# Replacements in a minibinder against dUTPase

dUTPase target sequence: MELTKLFDVQAGLKKHIGYKGKDKFSKMMLAMLVEFMECANDWRGFKYWSENPKPKKTLLEEYVDGLHFVLETGLDMLENGDIRILPKYAAAYQSSYEKGDKQIIRQYKQLTHTALYIDREAEVGANHLDAEYGELIGQYLYLGSLLGFTEEQIEQAYMEKNKVNHQRQENGY

Starting minibinder sequence: MKEEIELLIEGNRVIARKGPFIAYINLIDGVITITDSANEKATEEEMKKAKEFVKELPKIGKELAKELR

Backbone model:
């Protein structure tokens, strides 16, 4: 997936919101984790107690909400000096033969682990986290493919969400 | 002129370089990202080269994952 266009769109939204608090990164990282779990709640496949653990029709919208925060994380890490350059392209290859729900469960857990690692390392002033951020966004896009979304579907849904936010600004909020 | 792929193995991660491009290959989860040493705005030609480089990486990751196992 080509990322430059997504980061450009996200940068416009970041500038528009313009939050200047020194606690932004900490709040954003928690918001991202919340969105990961809200996405899992829409996926429903971990709900072993449910008679119908089928994904909700809102799953793509929740996924895009998480993508917003993953992109914002990269922009903030770049601004703060945690990374030197944004990734330009992401792809996935299959590293295991786990498929279906088992792989999706693992992917949510791996995303959480990567996000918590970045949060801690950035807080203690680590730099050169380029590989770790690359893993985060790569892992998130791989989740999208595991959930059955194409790159075109994800990009289109992301752009639709940004268009709504842009219209709210132009209309005075 | 041929640009060679340089590899650095760091635990379960491979850092692959080809010309200006740096790829991070996670051998456990199978994700790959590519960046370059240039600024954020890639040209159409740079993106074409990045996509070509990406096509080589799954094979490299697969071969190296076999050796970890």
């Amino acid at each position: 997936m080509e990322l430059t266009k997504l980061f450009d769109v996200q940068a416009g939204l970041k500038k528009h919101i313009g939050y200047k608090g020194k606690d932004k990164f900490s709040k954003m990282m928690l918001a991202m984790l919340v969105e990961f779990m809200e996405c899992a709640n829409d996926w429903r496949g971990f709900k072993y107690w449910s008679e119908n653990p089928k994904p909700k029709k809102t799953l793509l919208e929740e996924y895009v909400d998480g993508l917003h925060f993953v992109l914002e994380t990269g922009l903030d890490m770049l601004e703060n000096g945690d990374i030197r350059i944004l990734p330009k392209y992401a792809a996935a290859y299959q590293s295991s033969y786990e498929k279906g729900d088992k792989q999706i469960i693992r992917q949510y857990k791996q995303l959480t682990h990567t996000a918590l690692y970045i949060d801690r390392e950035a807080e203690v002033g680590a730099n050169h986290l380029d590989a770790e951020y690359g893993e985060l966004i790569g892992q998130y896009l791989y989740l999208g493919s595991l959930l059955g979304f194409t790159e075109e579907q994800i990009e289109q849904a992301y752009m639709e969400k940004n268009k709504v936010n842009h219209q709210r600004q132009e209309n005075g909020y | 002129m041929k640009e060679e792929i340089e590899l650095l193995i760091e635990g379960n991660r491979v850092i692959a370089r080809k010309g200006p491009f740096i790829a991070y290959i996670n051998l456990i989860d199978g994700v790959i990202t590519i960046t370059d040493s240039a600024n954020e705005k890639a040209t159409e030609e740079e993106m074409k080269k990045a996509k070509e480089f990406v096509k080589e990486l799954p094979k490299i990751g697969k071969e190296l994952a076999k050796e970890l196992r």

All structures here are modeled, and every effect on binding is a prediction drawn from them, not a measurement.

## The pairing strand and its neighbors

The first mutant, T35P, alters a threonine in binder strand 4 that rests against target I85 and P87. It ranks worse than the starting sequence, which remains the working design. No reliable bound arrangement emerges. Proline lacks a backbone NH and may distort this strand, which pairs with a target strand.

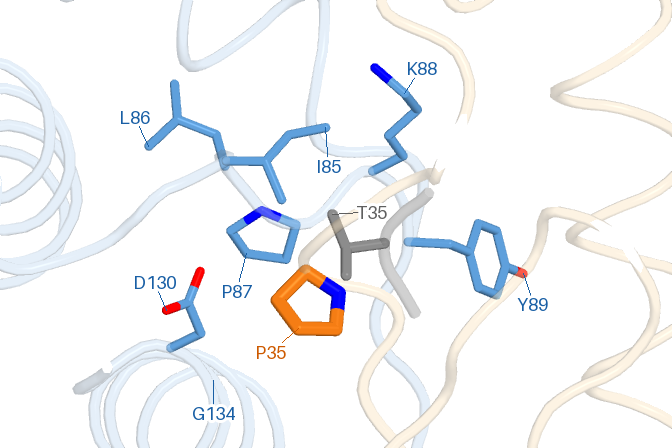
T35P laid onto the earlier pose near target I85, P87 and K88, with the old side chain gray, the new one orange and target residues blue. In every panel, a dashed line is a polar contact in that particular model; the discussion ignores those that don't recur across predictions.

I28D changes a binder loop residue whose backbone hydrogen-bonds to target S95. Predicted binding is about the same, and the replacement is not kept. The backbone now bonds to target R106, perhaps an even exchange.

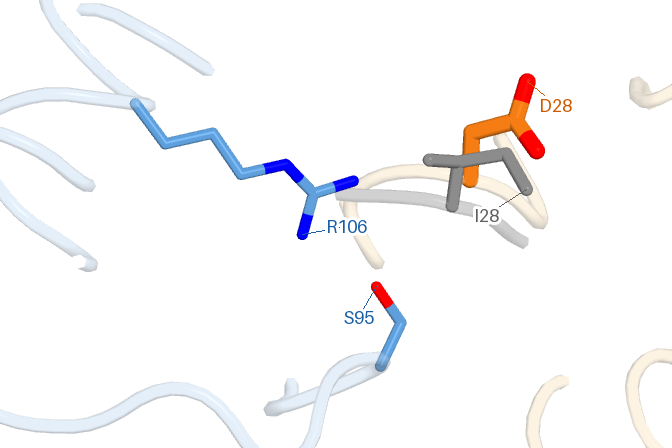
I28D with target S95 and R106.

In I34S+E40D+A42V, binder I34 pairs with the backbone of target K88 and Y89 and packs against Y89. In the following binder loop, A42 touches target K88 and E40 has no steady partner. The calculation disfavors the mutant and cannot place it confidently. Serine may support the strand less well than isoleucine, but its effect is not isolated.

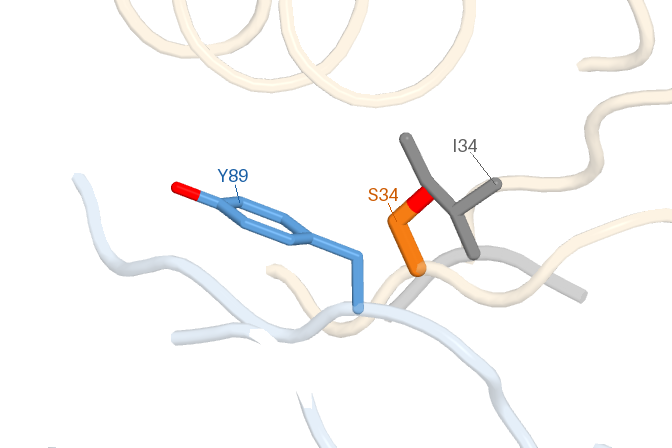
I34S laid onto the earlier pose beside target Y89.

V31H replaces a strand 4 valine lying against target helix residues G138 and Q139. The mutant is predicted to bind worse. Its placement is uncertain, but a larger, more polar ring probably fits poorly so close to the helix.

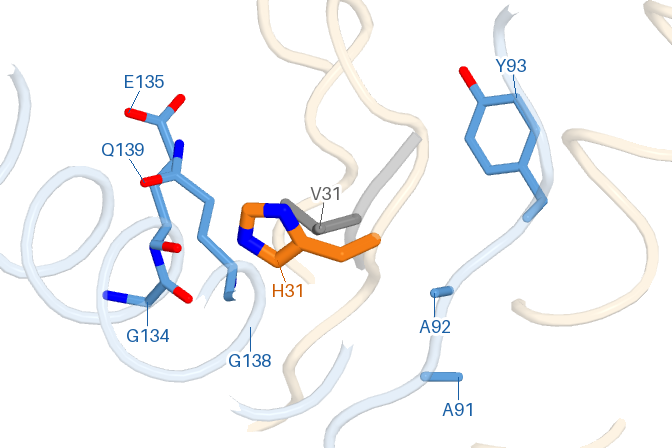
V31H laid onto the earlier pose among target Y93, E135, G138 and Q139.

R13L+G30A+K51R alters binder R13 in strand 2, salt-bridged to target E132 and E135; G30 in strand 4, backbone-bonded to target Y93 and S95; and helical K51, which touches target Y89. It ranks worse, with no dependable pose. Lost charge pairing or crowding at the glycine could contribute.

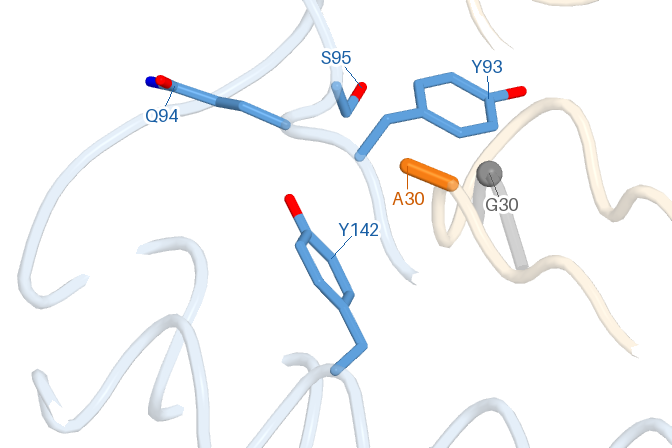
G30A with target Y93, Q94, S95 and Y142.

R13E+D36Y+K41Y reverses the charge of binder R13, replaces the strand 4 aspartate that salt-bridges target K88, and changes a loop lysine that only grazes the target. The ranking is essentially unchanged, so the working design stands. In a shifted pose, binder E13 sits near the like-charged target E132, while Y36 pairs with the backbone of target K88 and Y89 and packs against Y89. New contacts may offset the lost salt bridges.

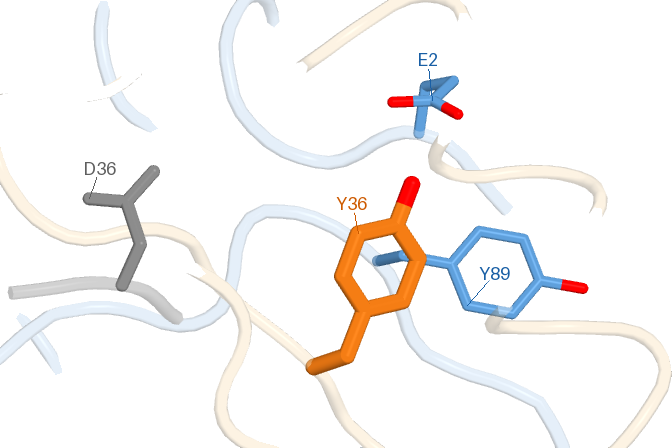
D36Y with target E2 and Y89, the old binder laid onto the new pose.

I25R+D36P+K41F changes binder D36 and K41 again, along with strand 3 residue I25, which leans on target Y93. It is predicted to weaken binding, and the complex is poorly defined. Proline may disturb the strand while removing its salt bridge, and arginine may substitute poorly for a nonpolar contact.

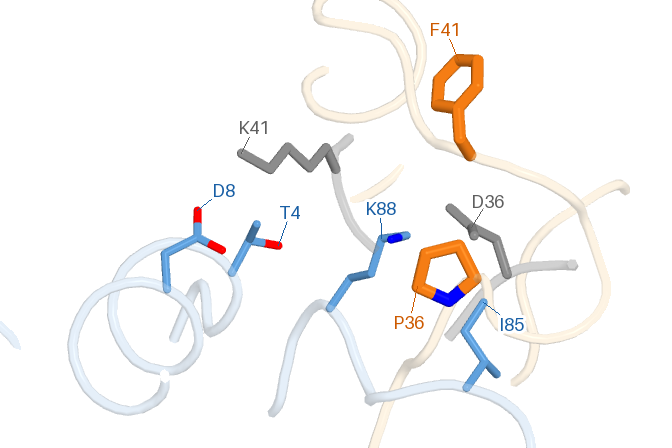
D36P+K41F laid onto the earlier pose near target T4, D8, I85 and K88.

## The turn between strands 3 and 4

N26D+I32L+E40A changes binder N26, which hydrogen-bonds to target E135 and Y93; I32, which pairs with target A91 and touches Y93; and the unengaged E40. The mutant is disfavored and cannot be positioned reliably. Aspartate could repel target E135, and leucine generally suits strands less than isoleucine does.

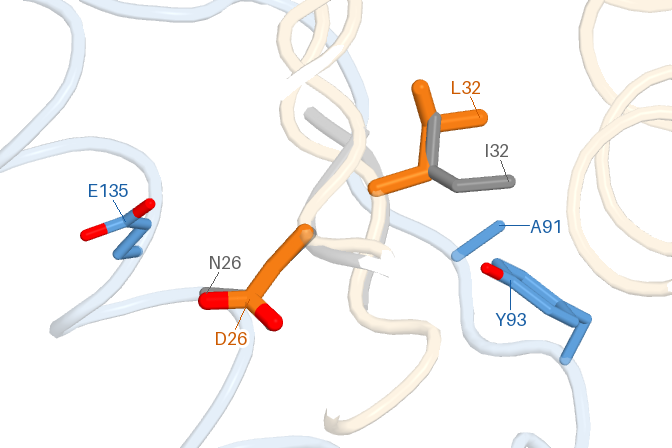
N26D+I32L laid onto the earlier pose with target A91, Y93 and E135.

N26R+I28S+D29Y replaces binder residues that hydrogen-bond to target E135, S95 and Q139, respectively. It ranks about level with the working design and is set aside. Binder R26 salt-bridges target E135 and Y29 meets target Q110, while S28 has no lasting contact. The added charge pair may balance the lost hydrogen bonds.

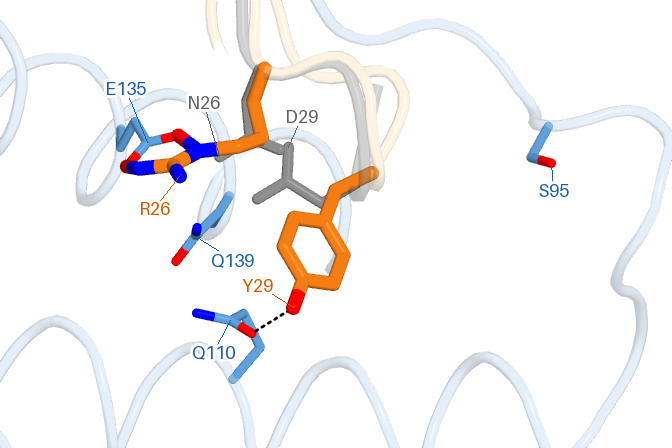
N26R+D29Y with target S95, Q110, E135 and Q139.

I25N+L27F+S37N alters binder I25, against target Y93, and two loop residues at the fringe: L27 near target Y93 and S95, and S37 near target I85. It is predicted to bind worse, without a trustworthy pose. Both mutants with a polar residue at binder position 25 fare poorly, suggesting a nonpolar preference, though neither isolates it.

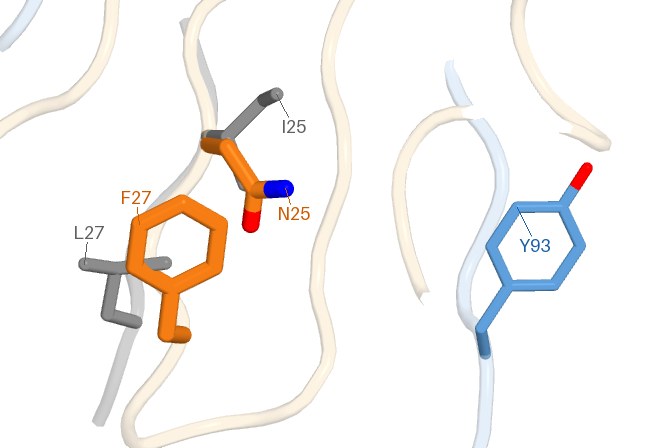
I25N+L27F beside target Y93.

I28Q+G30S+T35I changes two binder residues backbone-bonded to target S95, plus the threonine against target I85 and P87. The calculation shows no clear preference, and none is retained. Binder Q28 and D29 engage target R106, S30 hydrogen-bonds to target S95, and I35 preserves the threonine's packing. The contacts do not explain why the extra bonds bring no gain.

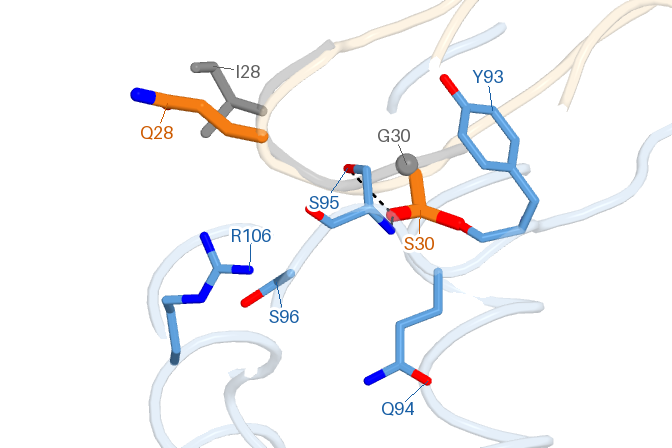
I28Q+G30S with target Y93, S95 and R106.

## The strand, loop and helix around target K88 and Y89

P20N+I34V+E40K trims binder I34, which lies against target Y89, and changes two loop residues lacking steady contacts. It ranks better and becomes the working design. Binder V34 keeps the strand pairing without the Y89 packing, and the K40 backbone bonds to target K88. Binder V31 and T33 gain contacts with target E135 and P87, respectively. The strand may seat better, but no single replacement can be credited.

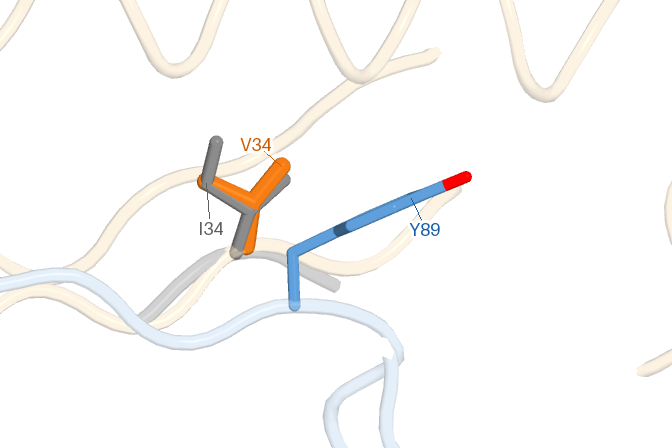
I34V beside target Y89.

V34I+T35V+R69Q alters the paired binder V34; T35, which now touches target I85 and hydrogen-bonds to the L86 backbone; and terminal R69, which bonds to and rests on target Y97. It ranks far worse and is dropped. No convincing pose is found. Valine cannot make threonine's side-chain hydrogen bond, but the restored isoleucine or the loss of arginine could also matter.

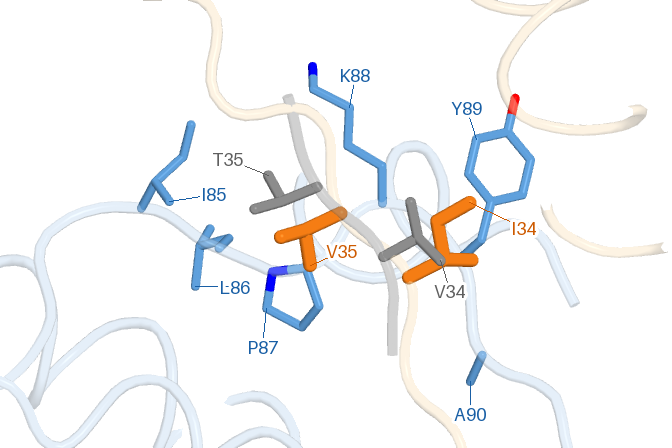
V34I+T35V laid onto the earlier pose along target I85 through A90.

A42S adds a hydroxyl to a binder loop residue that now only brushes target K88. It is predicted to strengthen binding and is carried forward. Binder S42 hydrogen-bonds to target K88, plausibly anchoring the loop with little added bulk. Elsewhere, binder V31 gains target Y142 and V34 regains target Y89, although some contacts disappear, including the bond to target L86.

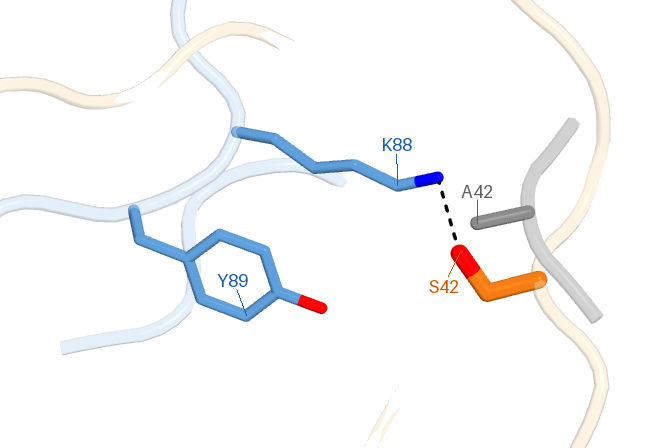
A42S with target K88 and Y89.

T33V+K40R+V54A changes binder T33, in strand 4 against target P87 and G134; K40, backbone-bonded to target K88; and helical V54, against target Y89. The calculation favors it, and all three replacements join the working design. Binder V33 meets target A90 and G134, A54 still touches target Y89, and R40 has no steady partner. Binder M47 gains packing against target E2, K88 and Y89. Valine may suit the nonpolar patch, and the smaller alanine may let the helix settle.

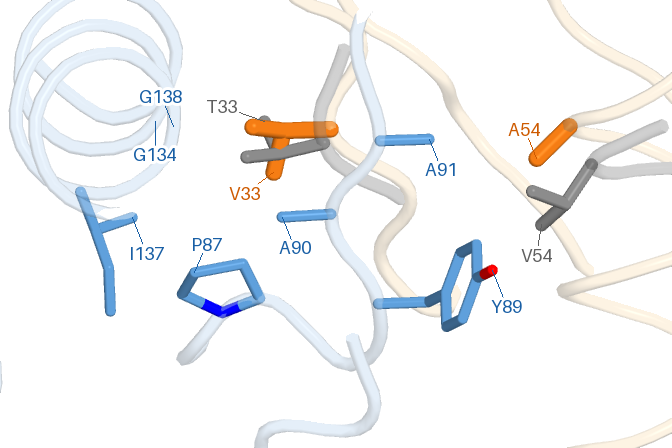
T33V+V54A with target P87, Y89, A90 and G134.

M47L replaces that helical methionine spanning target E2, K88 and Y89. The mutant is predicted to bind worse, so methionine stays. Leucine only skims target T4 and K88, probably because its shorter, branched side chain lacks methionine's reach and flexibility.

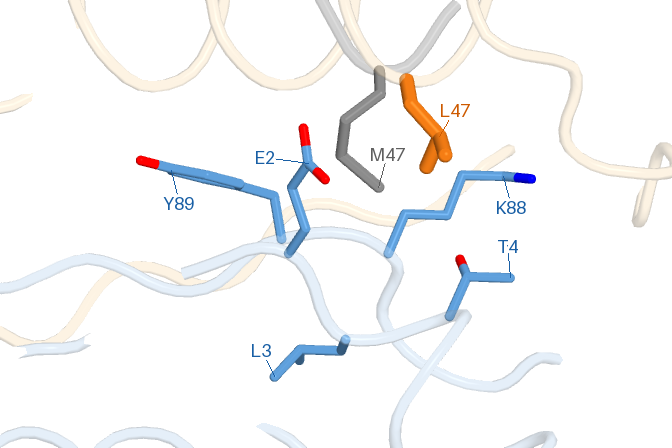
M47L with target E2, T4, K88 and Y89.

E46I+K49E changes two binder helix residues: E46, in marginal contact with target K88, and K49, which has no steady target partner. It ranks better and is adopted. Binder I46 packs against target K88 and the R40 backbone bonds to it, while E49 remains unengaged. Salt bridges from binder D36 to target K88 and from binder K51 to target E2 are lost. Nonpolar packing along the target lysine may outweigh these losses, though the two replacements are not tested separately.

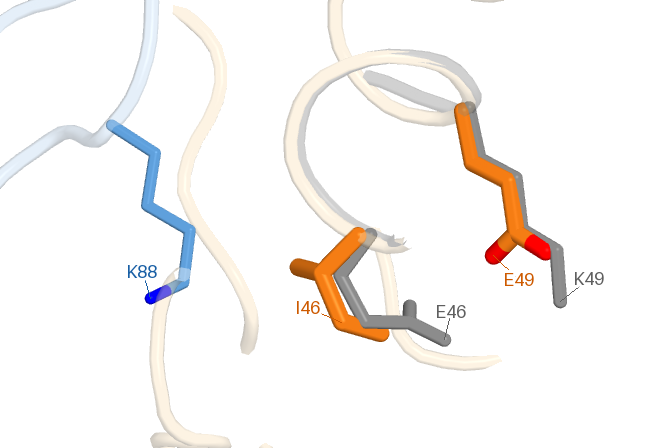
E46I+K49E with target K88.

## The whole interface

The best design carries P20N+T33V+I34V+E40R+A42S+E46I+K49E+V54A. It ranks far better than the start, and its interface is modeled with confidence.

Final sequence: MKEEIELLIEGNRVIARKGNFIAYINLIDGVIVVTDSANRKSTEEIMKEAKEFAKELPKIGKELAKELR

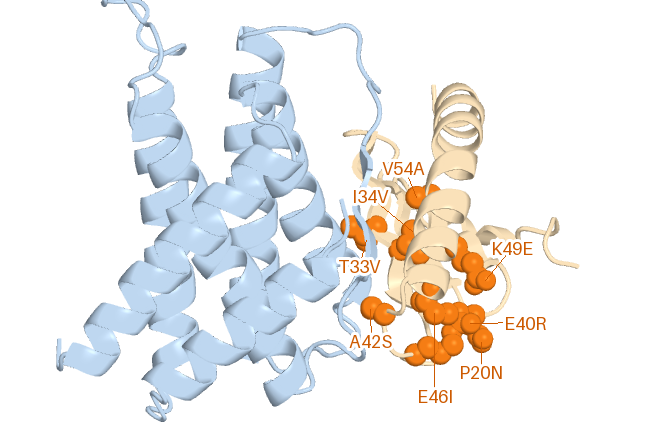
The final complex, with the target pale blue, the binder pale orange and side chains that differ from the start as orange spheres.

The predictions favor a binder strand whose positions 30, 32 and 34 pair with the backbone of target Y93, A91, Y89 and K88. Compact, β-branched side chains suit binder positions 31 to 35, with valines at 31 and 33 facing target G138 and G134. The favored design also keeps binder R13 opposite the acidic target E132 and E135, and a hydrogen-bond donor at position 26.

Around target K88, the calculation prefers a small hydrogen-bonding serine at binder position 42, a long, flexible methionine at 47 and, less certainly, a nonpolar side chain at 46. It disfavors proline in the pairing strand, histidine at 31 and leucine at 47. Polar residues at binder positions 25 and 34 and an acid at 26 also look best avoided, although that evidence comes only from combined replacements.